Researcher: How does a small protein cover a greasy stretch of helix while also satisfying the charged and polar groups around it? That is the problem at this site on the SIS domain of glutamine--fructose-6-phosphate aminotransferase from Campylobacter jejuni.

The target sequence is: VFDELNNEDLSQVDEITLCACGTSYHAAMASAYLFERIAKVKAKVEIASEFRYREAIIKKDSLFIVISQSGETADTLEALKIAKEQGAKTFAICNVDNSNIVRLAHLSLLTRAGIEKGVASTKAFATQVLTLWMLAIFMAQKRNL

The starting design, a 63-residue minibinder, is: NNSAKRMVRLFILAAREVKKEFSPEMAKFIIEHGRESLEEQLKEKGASGLIEELRRKTKEVLN

In silico complex, binder last:
Amino acid sequence: VFDELNNEDLSQVDEITLCACGTSYHAAMASAYLFERIAKVKAKVEIASEFRYREAIIKKDSLFIVISQSGETADTLEALKIAKEQGAKTFAICNVDNSNIVRLAHLSLLTRAGIEKGVASTKAFATQVLTLWMLAIFMAQKRNL
Amino acid sequence: NNSAKRMVRLFILAAREVKKEFSPEMAKFIIEHGRESLEEQLKEKGASGLIEELRRKTKEVLN
């Protein structure tokens, strides 16, 4: 998927919104500052349910990243729809292919965290953090930083 | 392939940042699970030849 990112003009992105629920929200919170520090792009984190409820406004052509293990989280899917309707560039970080979130986003990256047993969010958290940090570094490289 | 090589490079750079920012135990957890995920992605891309290099460089980061 990072090859597909080469075809996107990420050098002009001036704002990033990371949007998720649950454990994925915590991965976003752990990662948002890296986008500002390394890629020099303002980044904020939104809880998907609050984003929907607030009827939030998203800048056209900003980058909207949803993070979901299943790709079927209802609040996250609705937040993605709202951002896409407002003209954001949408990117999904997701463990499961062919989910509704993956199908709707402009681009997706599958984390392939492996099969989890029981309360399995810890592997998803680890891979989501790593993926977000790889993306931040990729963006820094595209911006010559 | 160039895409797979880029992913490995990005992973190692990200792992170095993770090691700086997290406790040793959490950094190891994040990096090891991330490496496992990347290995699966490399296999899917037909780039299994990069797995040995990925494992070696990951070990260097964690040491």

Modeller: The structures and binding effects discussed here all come from computation rather than measurement. The binder lays two helices across the site, and each step is compared with the working design, the best one so far.

Researcher: What does A14L do? In binder helix 1, A14 rests against the target's W133 and M134.

Modeller: It is computed to be strongly unfavorable, and no reliable bound arrangement emerges. The alanine probably sits where the two proteins approach too closely to fit a leucine. A14 stays.

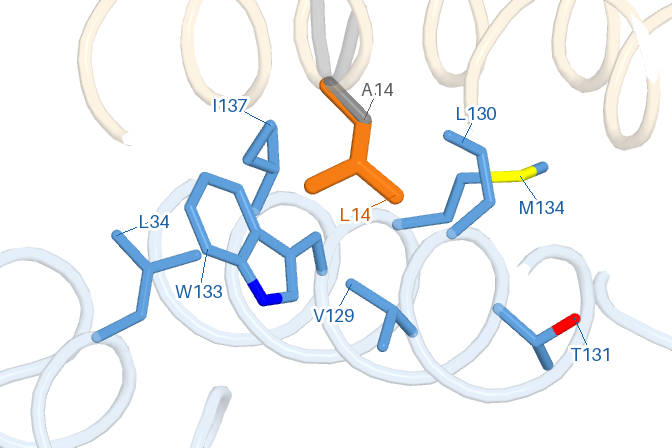
A14L laid onto the earlier design's pose, with the old side chain gray, the new one orange, and target residues, including W133 and M134, blue. Dashes in these pictures mark polar contacts in a single prediction; only those that persist from model to model count as bonds in the text.

Researcher: And Q41N, in helix 2? The glutamine hydrogen-bonds to the backbone of target L110 and leans on R112.

Modeller: This mutation is computed to be favorable and enters the working design. Asparagine keeps both contacts and adds hydrogen bonds to the target's T111 backbone and to R112. Being one methylene shorter may place the same amide better against this strand and loop.

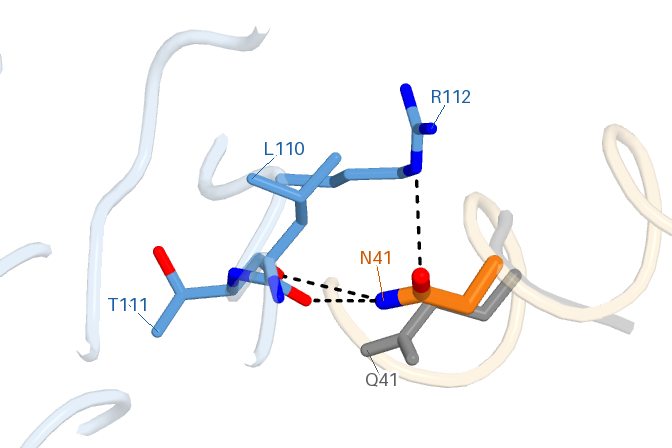
Q41N beside target L110, T111 and R112.

Researcher: Binder L38, also in helix 2, has no consistent contact with the target. What about L38Y?

Modeller: The computed effect is favorable, so the working design now carries Q41N+L38Y. Tyrosine hydrogen-bonds to target T131 and lies against M134. Elsewhere, binder E44 gains a salt bridge to target R112, while binder N41 loses its hydrogen bond to that arginine and binder I30 loses contact with target A126. A ring tipped with a hydroxyl plausibly suits a spot where nonpolar and polar groups adjoin.

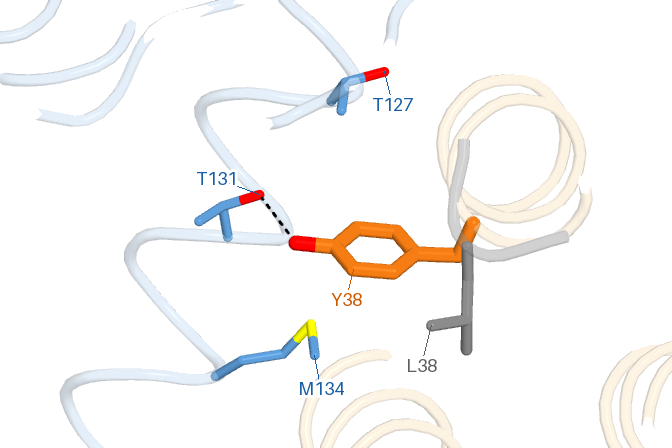
L38Y with target T127, T131 and M134.

Researcher: How does M7I fare? This helix 1 methionine only grazes target M134.

Modeller: It is computed to be neutral, so M7 remains. Isoleucine just brushes target F2 and M134, and the backbone hydrogen bonds from binder S3 to target D3 and binder N41 to target T111 drop out. Neither side chain seems to reach enough of the target to matter.

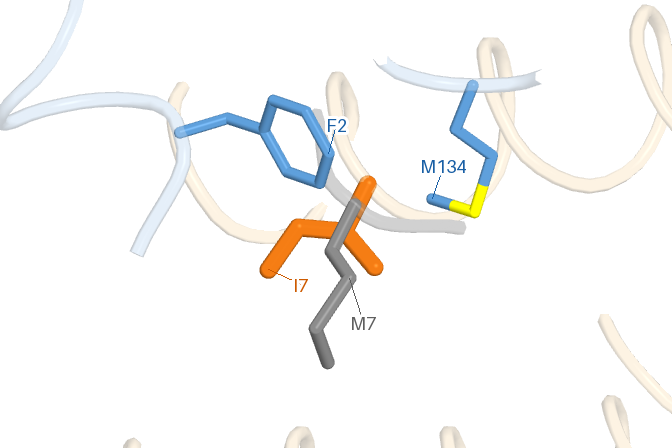
M7I near target F2 and M134.

Researcher: G34A adds a methyl group in helix 2, where glycine makes only faint contact with target A126, T127 and L130. What follows?

Modeller: Essentially no change is predicted, and the working design keeps glycine. Alanine settles against target L130, but binder I30 loses its contact there and binder S3 loses its backbone hydrogen bond. There appears to be room for a methyl, with one contact traded for another.

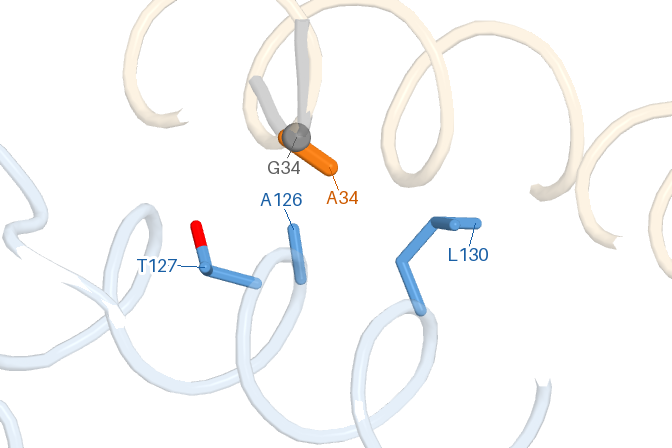
G34A facing target A126, T127 and L130.

Researcher: In the working design, R6 of helix 1 forms a salt bridge with target D3, hydrogen-bonds to target N6 and rests on F138. What happens with R6Q?

Modeller: The prediction is neutral, and R6 stays. Glutamine only skims those residues and target F2. Binder E17 also loses its salt bridge to target R37, while binder I30 regains target A126. The arginine's polar contacts may be worth little because water competes for them at the edge of the site.

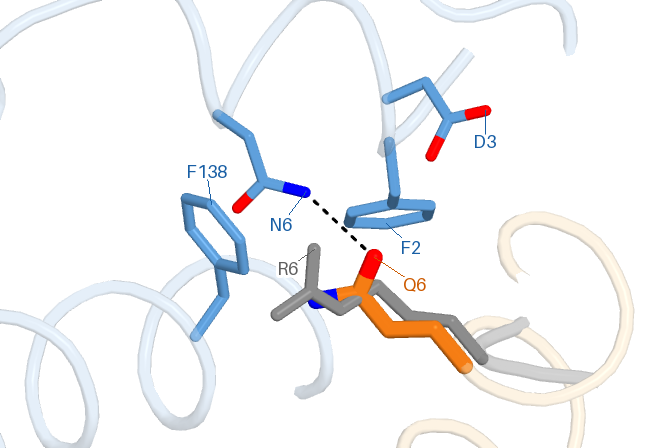
R6Q among target F2, D3, N6 and F138.

Researcher: E40Q removes a charge from helix 2, where the glutamate hardly reaches target R112. Does that register?

Modeller: It is computed to be neutral and is not adopted. Glutamine's contact with the arginine is just as marginal, which suggests that this charge contributes little.

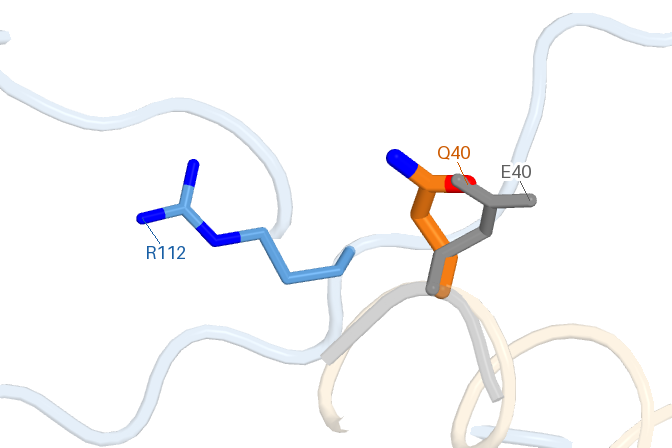
E40Q near target R112.

Researcher: What of L10I? That helix 1 leucine nestles among target F2, M134, I137 and F138.

Modeller: Predicted binding is about the same, so leucine is retained. Isoleucine exchanges target F2 for Q141 and keeps the rest. Binder I30 shifts from target L130 to A126, and binder S3 and N41 lose their backbone hydrogen bonds to target D3 and T111. This hydrophobic patch apparently accepts either branching pattern.

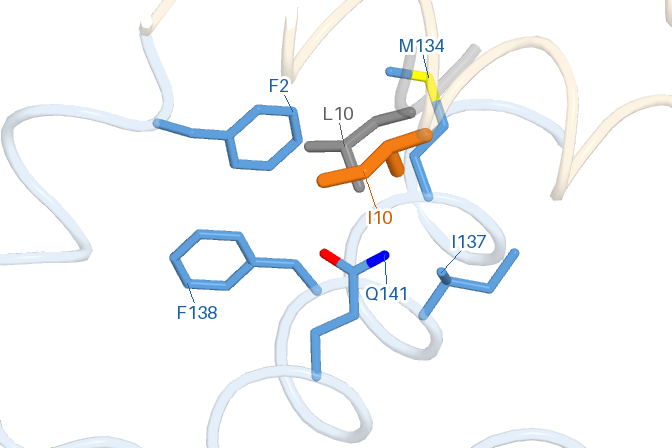
L10I with target F2, M134, I137, F138 and Q141.

Researcher: F29L replaces a helix 2 ring that lies on target T122 and A126. What is the result?

Modeller: The mutation is computed to be neutral, and F29 is kept. Leucine holds only T122, but binder I30 moves from target L130 to A126, and binder F22 picks up target V129. Binder E17 loses contact with target I38. Neighboring side chains may make up for the missing ring.

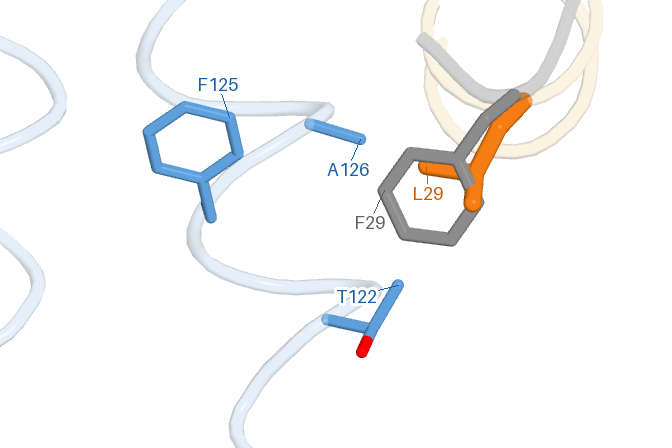
F29L beside target T122, F125 and A126.

Researcher: Binder S37, in helix 2, sits against target T127 and hydrogen-bonds to it. How does S37D compare?

Modeller: It is computed to be unfavorable, so serine stays. Aspartate keeps both interactions and also touches target A113. However, binder N41 loses its hydrogen bond to the target's T111 backbone and its packing against R112, and binder I30 loses target V129. The larger, charged group may be costly to bury and may unsettle the asparagine one helical turn away.

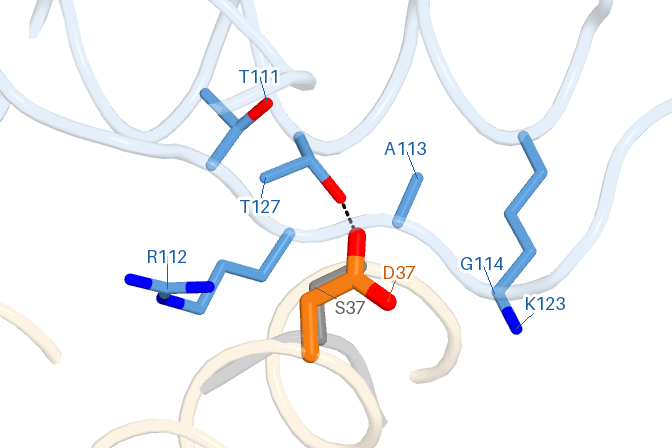
S37D with target T111, R112, A113 and T127.

Researcher: K45E reverses a charge in helix 2, at a lysine that only brushes target V1. What does it do?

Modeller: The computed outcome is level with the working design, which keeps K45. Glutamate likewise scarcely meets V1. Binder E44 loses its salt bridge to target R112, and binder S3 its backbone hydrogen bond. The position is probably too peripheral for its charge to count for much.

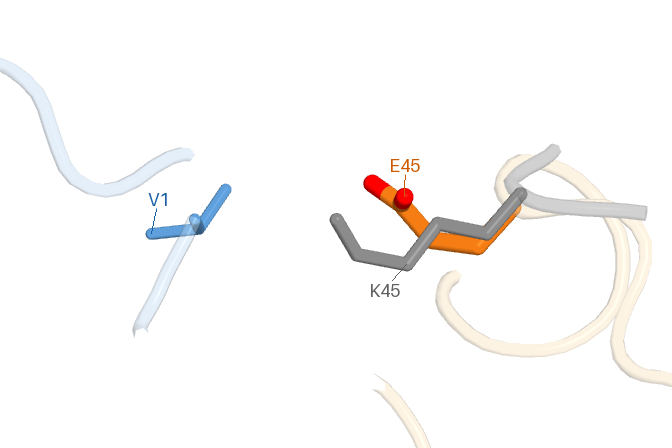
K45E near target V1.

Researcher: What about A14D, at the helix 1 alanine that contacts target W133 and M134?

Modeller: That is computed to be highly unfavorable, leaving no trustworthy pose from which to read contacts. Aspartate would presumably push both extra bulk and an unpaired charge into a nonpolar spot. Tight space would account for the leucine result as well, and alanine is retained.

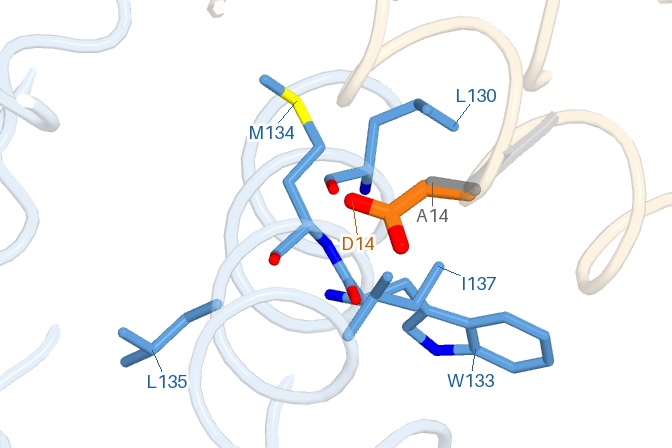
A14D laid onto the earlier design's pose, with target L130, W133, M134 and I137.

Researcher: And F11L? This helix 1 phenylalanine presses on target L130 and M134.

Modeller: It comes out neutral in the prediction and is not carried forward. Leucine reaches both residues, so an aromatic ring seems dispensable here. Binder R6, I30 and N41 lose their respective contacts with target F138, L130 and the T111 backbone, at no evident cost.

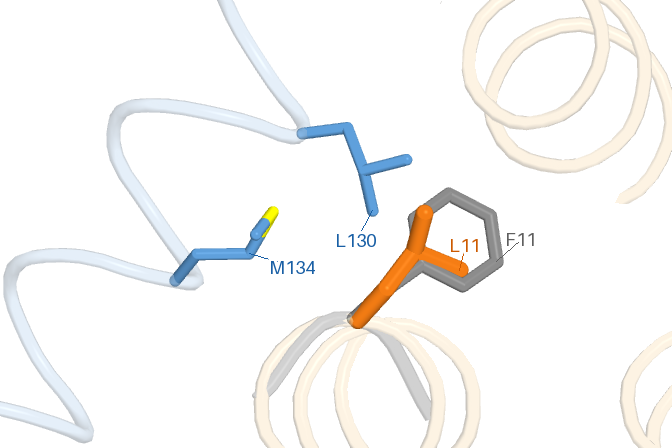
F11L against target L130 and M134.

Researcher: G34K puts lysine at the helix 2 glycine that lightly touches target A126, T127 and L130. How does that go?

Modeller: The computed effect is severely unfavorable, and the binder can no longer be placed with confidence. Since alanine is tolerated, the likely limit is a small gap that takes a methyl but not a long, charged chain. G34 remains.

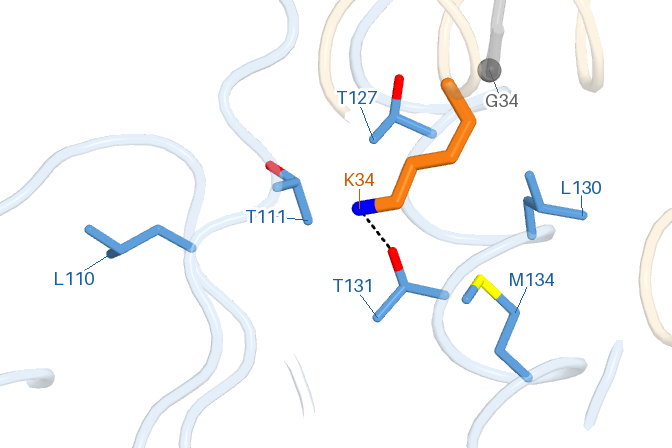
G34K with target T127, L130, T131 and M134.

Researcher: R6L puts a nonpolar residue in place of the helix 1 arginine that engages target D3, N6 and F138. What is predicted?

Modeller: A neutral result, so the working design is unchanged. Leucine keeps only the packing against F138. Binder S3 loses its hydrogen bonds to target D3, and binder I30 gains target A126. Together with R6Q, this suggests that the polar network at this end is optional.

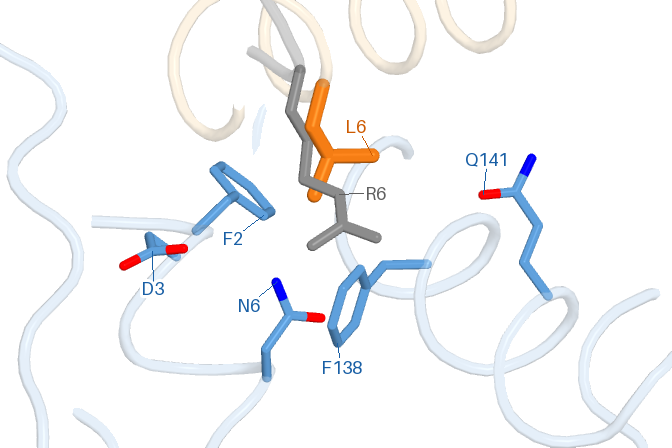
R6L among target F2, D3, N6, F138 and Q141.

Researcher: Binder E21, in helix 1, hydrogen-bonds to target Y33, forms a salt bridge with R37 and lies against W133. What does E21R do?

Modeller: It is computed to be strongly unfavorable, with no dependable model of the complex. The reversal would set a positive charge beside target R37 and remove a hydrogen-bond acceptor for Y33, which probably explains the result, though added length could contribute. E21 stays.

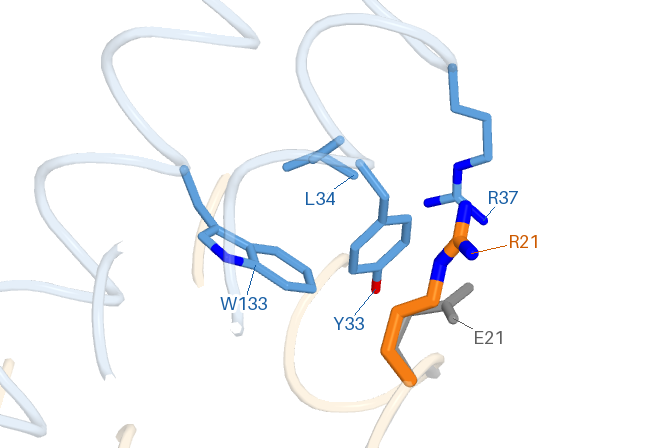
E21R laid onto the earlier design's pose, with target Y33, L34, R37 and W133.

Researcher: How about I30P? That helix 2 isoleucine contacts target V129 and L130.

Modeller: The mutation is computed to be very unfavorable and is discarded. No convincing bound structure is predicted. Proline lacks the backbone NH that a helix needs, so it likely distorts helix 2 as well as removing hydrophobic packing.

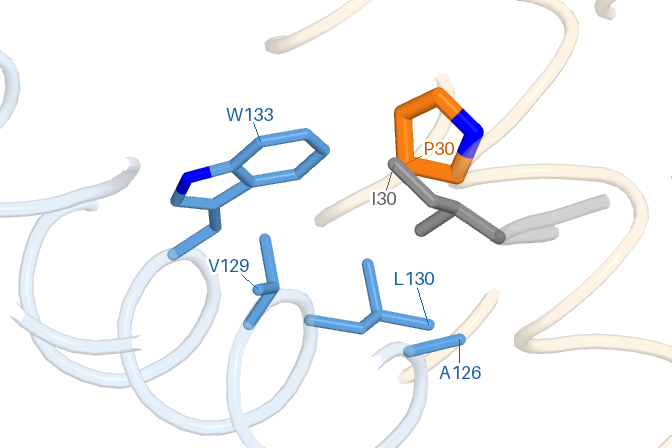
I30P with target A126, V129, L130 and W133.

Researcher: Which design is best overall?

Modeller: Q41N+L38Y, which is computed to be favorable relative to the start and has a confidently predicted interface. Its sequence is: NNSAKRMVRLFILAAREVKKEFSPEMAKFIIEHGRESYEENLKEKGASGLIEELRRKTKEVLN

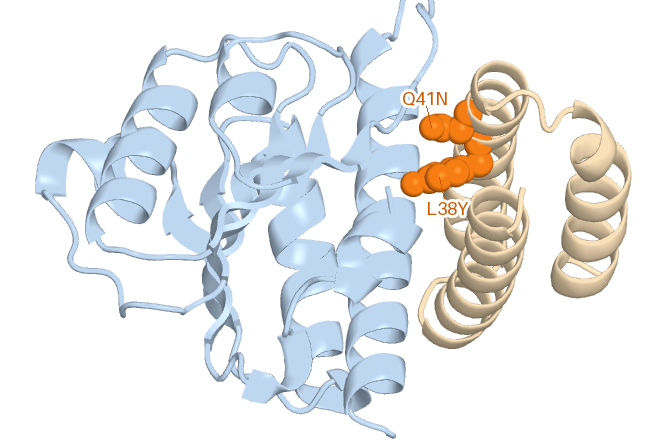
The whole final complex, with the target pale blue, the binder pale orange, and the side chains changed by Q41N+L38Y as orange spheres.

Researcher: So what does this target want from a binder?

Modeller: The predictions favor a hydrophobic face over the target helix bearing L130, W133, M134 and I137. Binder L10, F11, L13, A14, V18, F22 and I30 supply it, with isoleucine tolerated at 10 and leucine at 11 or nearby 29. They also favor small side chains where space seems tight: alanine at binder position 14, and glycine or alanine at 34.

Around that face, they favor well-placed polar groups on the binder: glutamate at 21 for target Y33 and R37, serine at 37 for target T127, tyrosine at 38 for target T131 and M134, and asparagine at 41 for the target backbone around T111. Binder positions 6, 7, 40 and 45 appear indifferent to the mutations tried. The things to avoid, by these predictions, are bulk or charge at 14 and 34, aspartate at 37, a positive charge at 21 and proline at 30.